# Substitutions in a nanobody modelled against a Streptomyces DUF6082 protein

## The target and its site

The target was a DUF6082 family protein from Streptomyces, possibly a single domain of it.

Target sequence: MELDETALRRTSLAHQQRMHWELLTRALDDPSLAEVMDPYDKGIPAERRRQFIYANAWYVYLYHVHQAGLVSRDELYAALREYFQSPIFREYWEASRHMRASLDADSAEARMGRMVDGLVEDIDAADTDEWWVVGTPPSD

Starting nanobody (VHH): QVQLVESGGGLVQAEGSLRLSCLVSGDNFDNYIKGWYRQAPGKQREFVARIYSYDSTRYADSVRGRFTISKDNSKKTLYLQMGSLQPEDTAVYYCRLRYYRGYWGQGTQVTVSS

Backbone model:
């Protein structure tokens, strides 16, 4: 009985996440709908703001996959390193900074955000264009 | 082919001002993430300021409120207005462009005398 209730809760959460993604993809297909959920500075061109909405969708996806235990911290870091090779992803990260300022500093989302802050600075400063060598690997 | 030419460095007294320029040759200036780094003798190169294609800016804590980064897309030029200069601002200043690939200028010396 307790396991059945837990399984039902997890299934319901997954369904709600799927519904959220369907609403998001609807907004990405239609610029007028995207404006309802567009939190970015209007000085940024509308097409670029939609690209930021899309980038955020991928970022949130990785967050949830990691929180569900489907990827390790090292696998999460490697995936983020790949995504943030894109200059548009790095611009998204700066444009969304004020939205992250309201997060509880002890939250898992805030901790992941600080990991990405460090990664973006390492990419910006790097002397090489070989993305797979950028960043500081764990010490052994 | 991208080339960066810095200018505007020199010797200045404490509390003085300088304006650095970085003229960029080549296409795609608008899309680069643009910035300034500096390296003092015996120290590692450090971040100073960055401006994004959408004009959002970031500054190192040590220069916030004293330095202003700006750009002029029509002139393909990046600027750093440096005010309230102190001896610890003495360094070689480097222009930085970053997209998928990054480019550095050769640097311009800024010396702040006490």
């Amino acid at each position: 009985m307790e396991l059945d209730e837990t399984a039902l809760r997890r299934t319901s959460l997954a369904h709600q996440q799927r519904m959220h993604w369907e609403l998001l993809t609807r907004a990405l297909d239609d610029p007028s709908l995207a404006e309802v959920m567009d939190p970015y500075d209007k000085g940024i061109p509308a097409e670029r703001r939609r690209q930021f909405i899309y980038a955020n969708a991928w970022y949130v996806y990785l967050y949830h996959v990691h929180q569900a235990g489907l990827v390790s911290r090292d696998e999460l870091y490697a995936a983020l390193r790949e995504y943030f090779q894109s200059p548009i992803f790095r611009e998204y990260w700066e444009a969304s900074r004020h939205m992250r300022a309201s997060l509880d500093a002890d939250s898992a989302e805030a901790r992941m955000g600080r990991m990405v802050d460090g990664l973006v600075e390492d990419i910006d400063a790097a002397d090489t264009d070989e993305w797979w060598v950028v960043g500081t690997p764990p010490s052994d | 082919q991208v080339q960066l030419v810095e200018s505007g460095g020199g010797l200045v007294q404490a509390e003085g001002s300088l304006r650095l320029s970085c003229l960029v040759s080549g296409d795609n200036f608008d899309n680069y993430i643009k910035g300034w780094y500096r390296q003092a003798p015996g120290k590692q190169r450090e971040f100073v300021a960055r401006i994004y294609s959408y004009d959002s800016t970031r500054y190192a804590d040590s220069v916030r409120g004293r330095f202003t980064i700006s750009k002029d897309n029509s002139k393909k030029t990046l600027y750093l207005q440096m005010g309230s200069l102190q001896p610890e601002d003495t360094a070689v200043y480097y222009c930085r462009l970053r997209y998928y690939r990054g480019y550095w200028g050769q640097g311009t010396q800024v010396t702040v005398s006490s």

The target's site was largely helical and rich in acidic residues. It included a stretch from Gln85 to Arg97, another from Val120 to Asp129, and a patch around Ile44, Pro45 and Arg48. Numbering runs sequentially along each chain and follows no antibody scheme.

All structures and effects reported here came from a structural model, and are plausible predictions that have not been tested by experiment.

## CDR3 and the flank of CDR2

The first round placed asparagine at the binder's Arg98, in CDR3, and the result was expected to be a stronger binder. The arginine had hydrogen-bonded to the backbone of target Ile123, but lay close to the positive charge of target Arg90. Asparagine kept the bond without that charge, so relief of repulsion was the likely explanation. This variant became the working design.

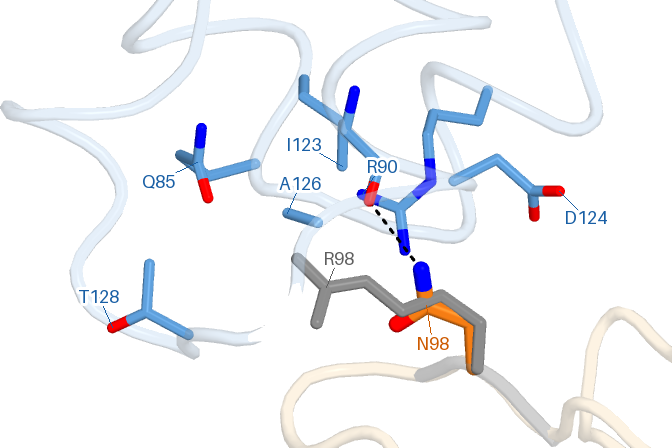
Asparagine (orange) in place of the binder's Arg98 (gray), with target residues in blue, including Arg90 and Ile123. Dashes in these pictures mark polar contacts in a single prediction; some don't hold up in repeat predictions, and the text doesn't count them.

With glutamine in place of Ser56 in CDR2 and arginine in place of Tyr100 in CDR3, the binder was expected to be about as strong as before. Position 56 moved from target Glu94 to Ala95, hydrogen-bonding to its backbone. Arg100 only grazed target Pro87, against which the tyrosine had rested. A gain may have offset a loss, and neither substitution was kept.

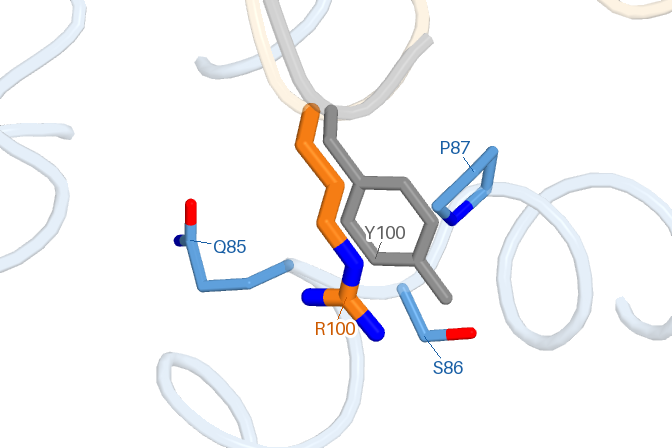
Arginine in place of the binder's Tyr100, beside target Gln85, Ser86 and Pro87.

## The base of CDR2 and the tip of CDR3

Histidine in place of the binder's Arg50, in CDR2, was expected to give a weaker binder. Arginine had formed salt bridges with target Glu121 and Asp124. Histidine, shorter and mostly uncharged, still touched Asp124 but made neither bridge, which probably accounted for the decline. The binder's framework Tyr37 also lost its hydrogen bond to target Asp124.

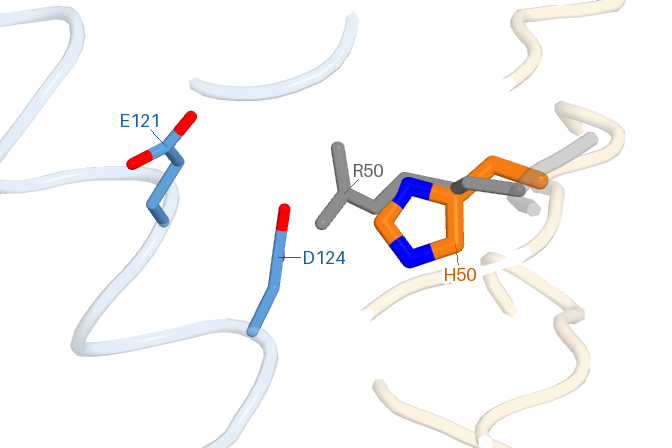
Histidine in place of the binder's Arg50, with target Glu121 and Asp124.

The next round combined lysine in place of Arg50 with tryptophan in place of Tyr100, and the binder was predicted to be weaker. Lysine kept the salt bridge to target Asp124 but lost Glu121, while tryptophan lay across target Gln85, Ser86 and Pro87. The lost bridge was a plausible cause, although the substitutions were not tested separately.

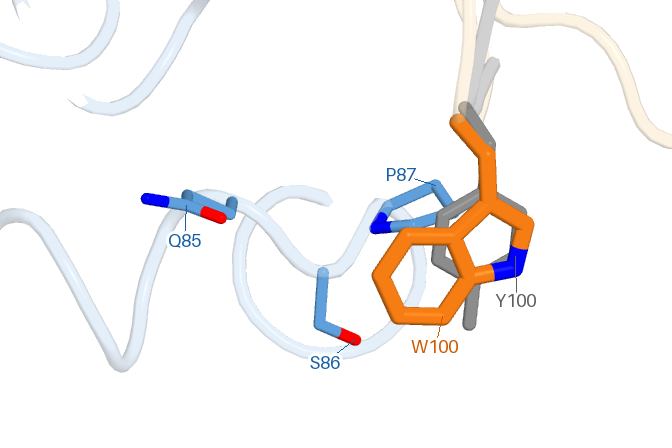
Tryptophan in place of the binder's Tyr100, next to target Gln85, Ser86 and Pro87.

Glycine in place of the binder's Tyr100 led to an expectation of weaker binding. With no side chain, the position made only faint contact with target Pro87 and Arg90. Aromatic rings stack well against proline, and removing this one probably cost a useful contact. The added backbone flexibility may also have contributed.

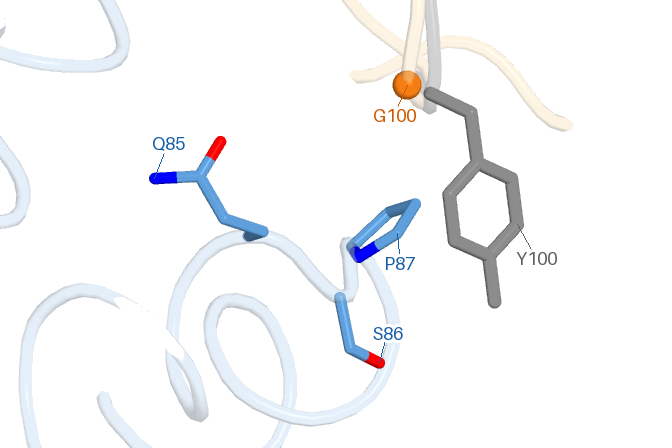
Glycine in place of the binder's Tyr100, with target Gln85, Ser86 and Pro87.

A variant carrying phenylalanine in place of Arg58 in CDR2 and serine in place of Tyr99 in CDR3 was expected to be a weaker binder. Arg58 had lain against target Glu94 and Arg97, whereas phenylalanine found no lasting partner. Ser99 preserved the backbone hydrogen bond to target Arg90 but gave up the ring's contact with Pro87. Either loss could have been responsible.

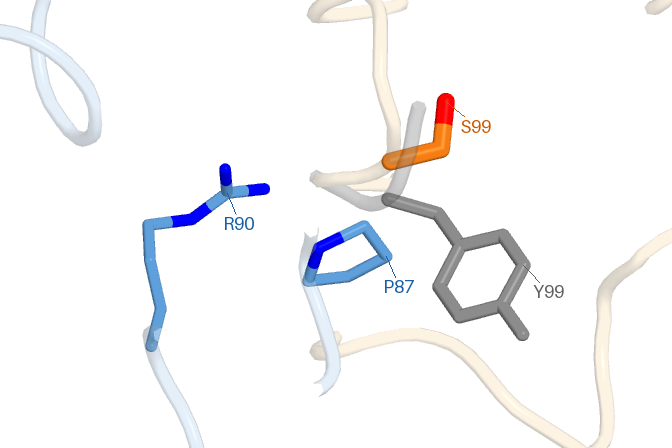
Serine in place of the binder's Tyr99, near target Pro87 and Arg90.

When serine in place of Tyr99 was paired with isoleucine in place of Tyr100, the expected result was a much weaker binder. The backbone bond to target Arg90 survived, but both rings were gone from target Pro87, which isoleucine scarcely reached. The binder's Ile33, in CDR1, came against that proline, apparently without making up the difference. This suggested that the tyrosines together supplied an important contact surface.

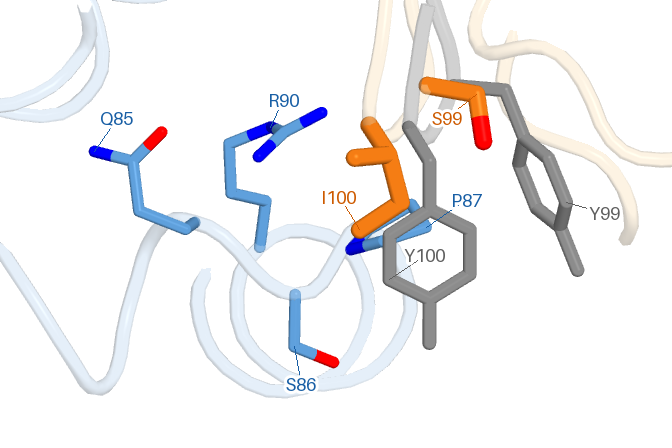
Serine and isoleucine in place of the binder's Tyr99 and Tyr100, with target Gln85, Ser86, Pro87 and Arg90.

## The CDR2 loop and CDR3

Proline in place of Ser53 in CDR2, together with lysine in place of Arg101 in CDR3, produced what was expected to be a stronger binder. Proline exchanged serine's hydrogen bonds to target Glu91 for simple packing, and lysine stayed against target Asp129 without arginine's salt bridge. These local losses did not explain the gain.

Elsewhere, binder Ile33 met target Pro87, binder Tyr100 reached target Gln85, and binder Asn98 hydrogen-bonded to target Arg90. Proline may have stiffened the loop favorably, but neither substitution could be credited alone. Both were carried into the working design.

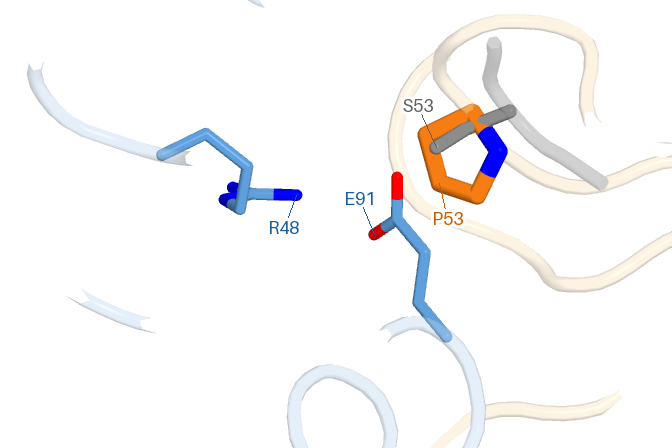
Proline in place of the binder's Ser53, with target Arg48 and Glu91.

Lysine in place of Arg50 and threonine in place of Arg58 were then introduced together, and the binder was expected to be far weaker. Lysine again bridged to target Asp124 and missed Glu121, while the short threonine left target Arg97 and hardly reached Glu94. Removing the like charge near Arg97 did not rescue the pair, perhaps because the reach of both arginines mattered more.

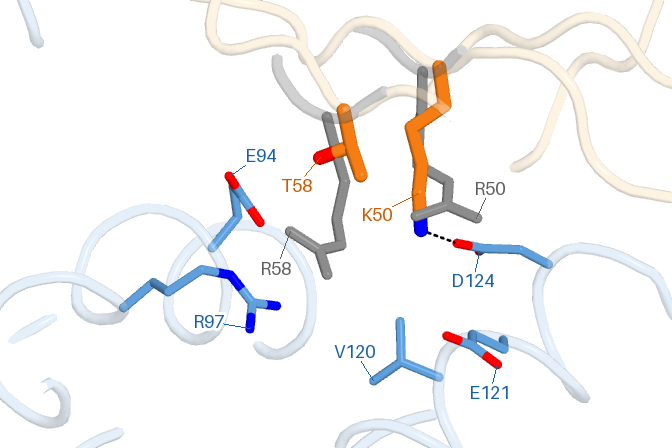
Lysine and threonine in place of the binder's Arg50 and Arg58, with target Glu94, Arg97, Glu121 and Asp124.

Asparagine in place of the binder's Pro53 was expected to make a weaker binder. It restored a hydrogen bond to target Glu91, yet the contacts that binder Ile33, Asn98 and Tyr100 had gained alongside the proline disappeared. Loop shape therefore seemed more valuable here than a direct polar bond.

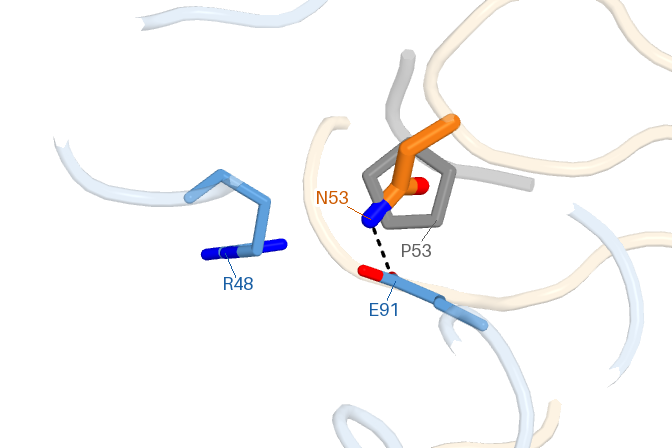
Asparagine in place of the binder's Pro53, beside target Arg48 and Glu91.

For alanine in place of the binder's Tyr100, the prediction was a weaker binder. Tyrosine had by then covered target Gln85, Ser86 and Pro87, whereas the methyl group only brushed Pro87. Since alanine is less flexible than glycine and also fell short, lost contact area was the simpler explanation for both.

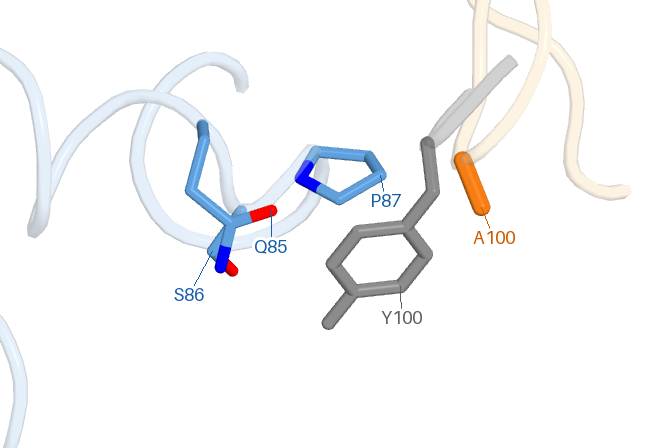
Alanine in place of the binder's Tyr100, with target Gln85, Ser86 and Pro87.

## CDR2 along the acidic face and the adjoining patch

Valine in place of Tyr52 and isoleucine in place of Thr57, both in CDR2, were expected to leave a much weaker binder. Valine still touched target Glu91 and Glu94, though with less surface than the ring, and position 57 lost its marginal contact with Glu94. Binder Ile33 also came away from target Pro87 and Arg90. The smaller residue at 52 may have unsettled this region, but its share was not isolated.

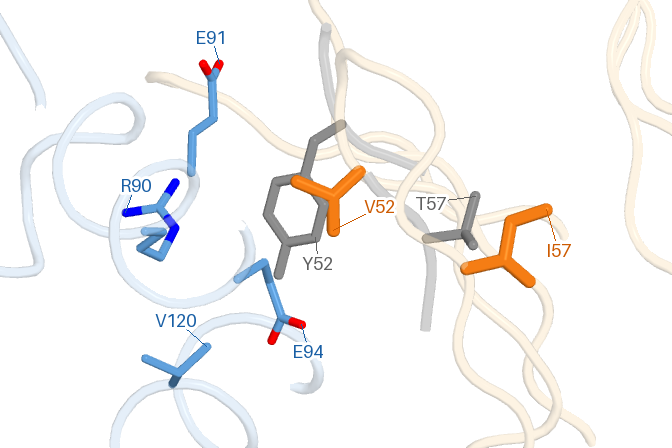
Valine and isoleucine in place of the binder's Tyr52 and Thr57, near target Arg90, Glu91 and Glu94.

With phenylalanine in place of its Arg50, the nanobody was expected to be a far weaker binder. The model could not place this variant reliably on the target, so its contacts could not be read. A nonpolar ring cannot form salt bridges with target Glu121 and Asp124, and their loss was the probable cause, as with histidine.

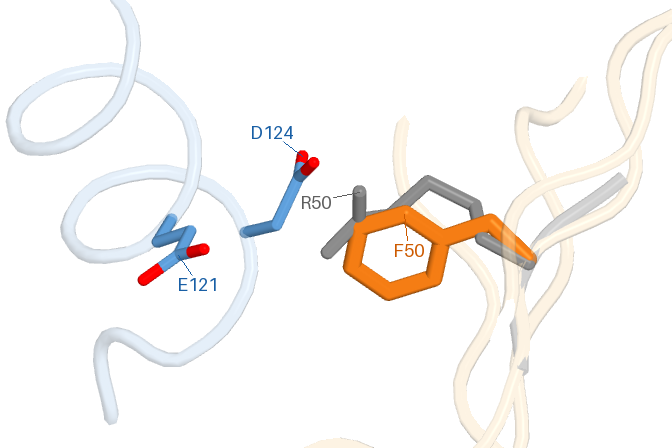
Phenylalanine in place of the binder's Arg50, with target Glu121 and Asp124.

Asparagine in place of the binder's Tyr52 lowered the expected binding strength sharply, and no dependable binding geometry emerged. The tyrosine had lain against target Glu91 and Glu94. Taken with the valine variant, this suggested that the position needed the ring's broad surface, which a small side chain could not supply whether polar or nonpolar.

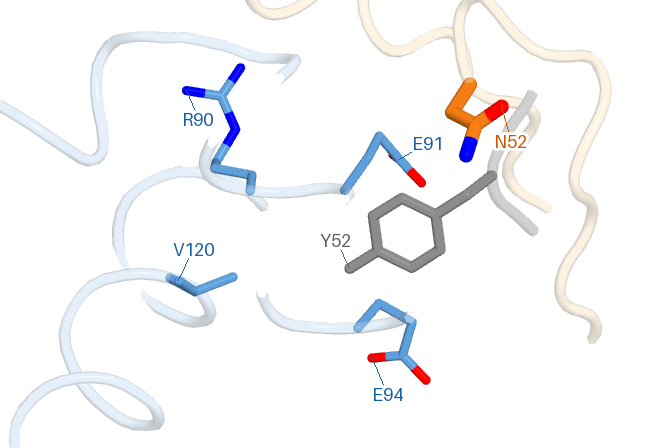
Asparagine in place of the binder's Tyr52, with target Arg90, Glu91, Glu94 and Val120.

A round with glutamate in place of the binder's Tyr54, in CDR2, yielded what was expected to be a much weaker binder, with its placement on the target uncertain. Tyrosine had nestled against target Ile44, Pro45 and Arg48. Although glutamate might have paired with Arg48, it probably suited the nonpolar residues poorly, and it brought negative charge to an already acidic site.

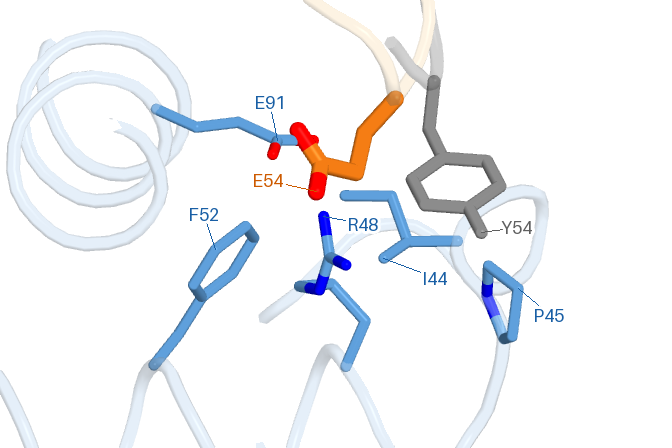
Glutamate in place of the binder's Tyr54, laid onto the earlier design's pose, with target Ile44, Pro45, Arg48, Phe52 and Glu91.

## The whole interface

The best design carried proline in place of Ser53, asparagine in place of Arg98 and lysine in place of Arg101. It was expected to be a much stronger binder than the starting nanobody, although its interface was predicted with only moderate confidence.

Final sequence: QVQLVESGGGLVQAEGSLRLSCLVSGDNFDNYIKGWYRQAPGKQREFVARIYPYDSTRYADSVRGRFTISKDNSKKTLYLQMGSLQPEDTAVYYCRLNYYKGYWGQGTQVTVSS

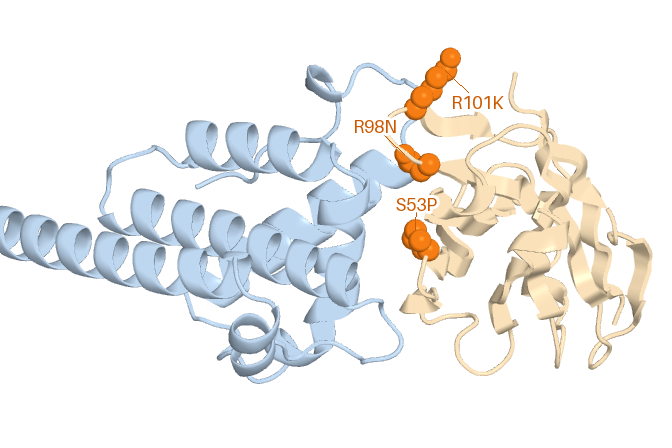
The final complex, with the target in pale blue, the binder in pale orange and the side chains that differ from the start as orange spheres.

The predictions favored a binder that met the target's acidic residues with well-placed positive charge. Arginine was preferred at binder position 50, where it spanned target Glu121 and Asp124. Arginine at 58 also appeared useful, though it was only changed in combinations. Close to target Arg90, by contrast, neutral asparagine suited binder position 98 better. Binder Tyr37, Arg45, Arg96 and Trp104 contacted the target from Asp124 to Asp127, but were never varied.

Aromatic surface supplied much of the rest: binder Tyr52 along target Glu91 and Glu94, binder Tyr54 against target Ile44 and Pro45, and binder Tyr99 and Tyr100 around target Pro87. Proline was favored at binder position 53, with lysine at 101 as a companion of uncertain contribution. The predictions argued against small side chains at binder positions 52 and 100, an acidic one at 54, a positive charge at 98, and any of the tested replacements for Arg50.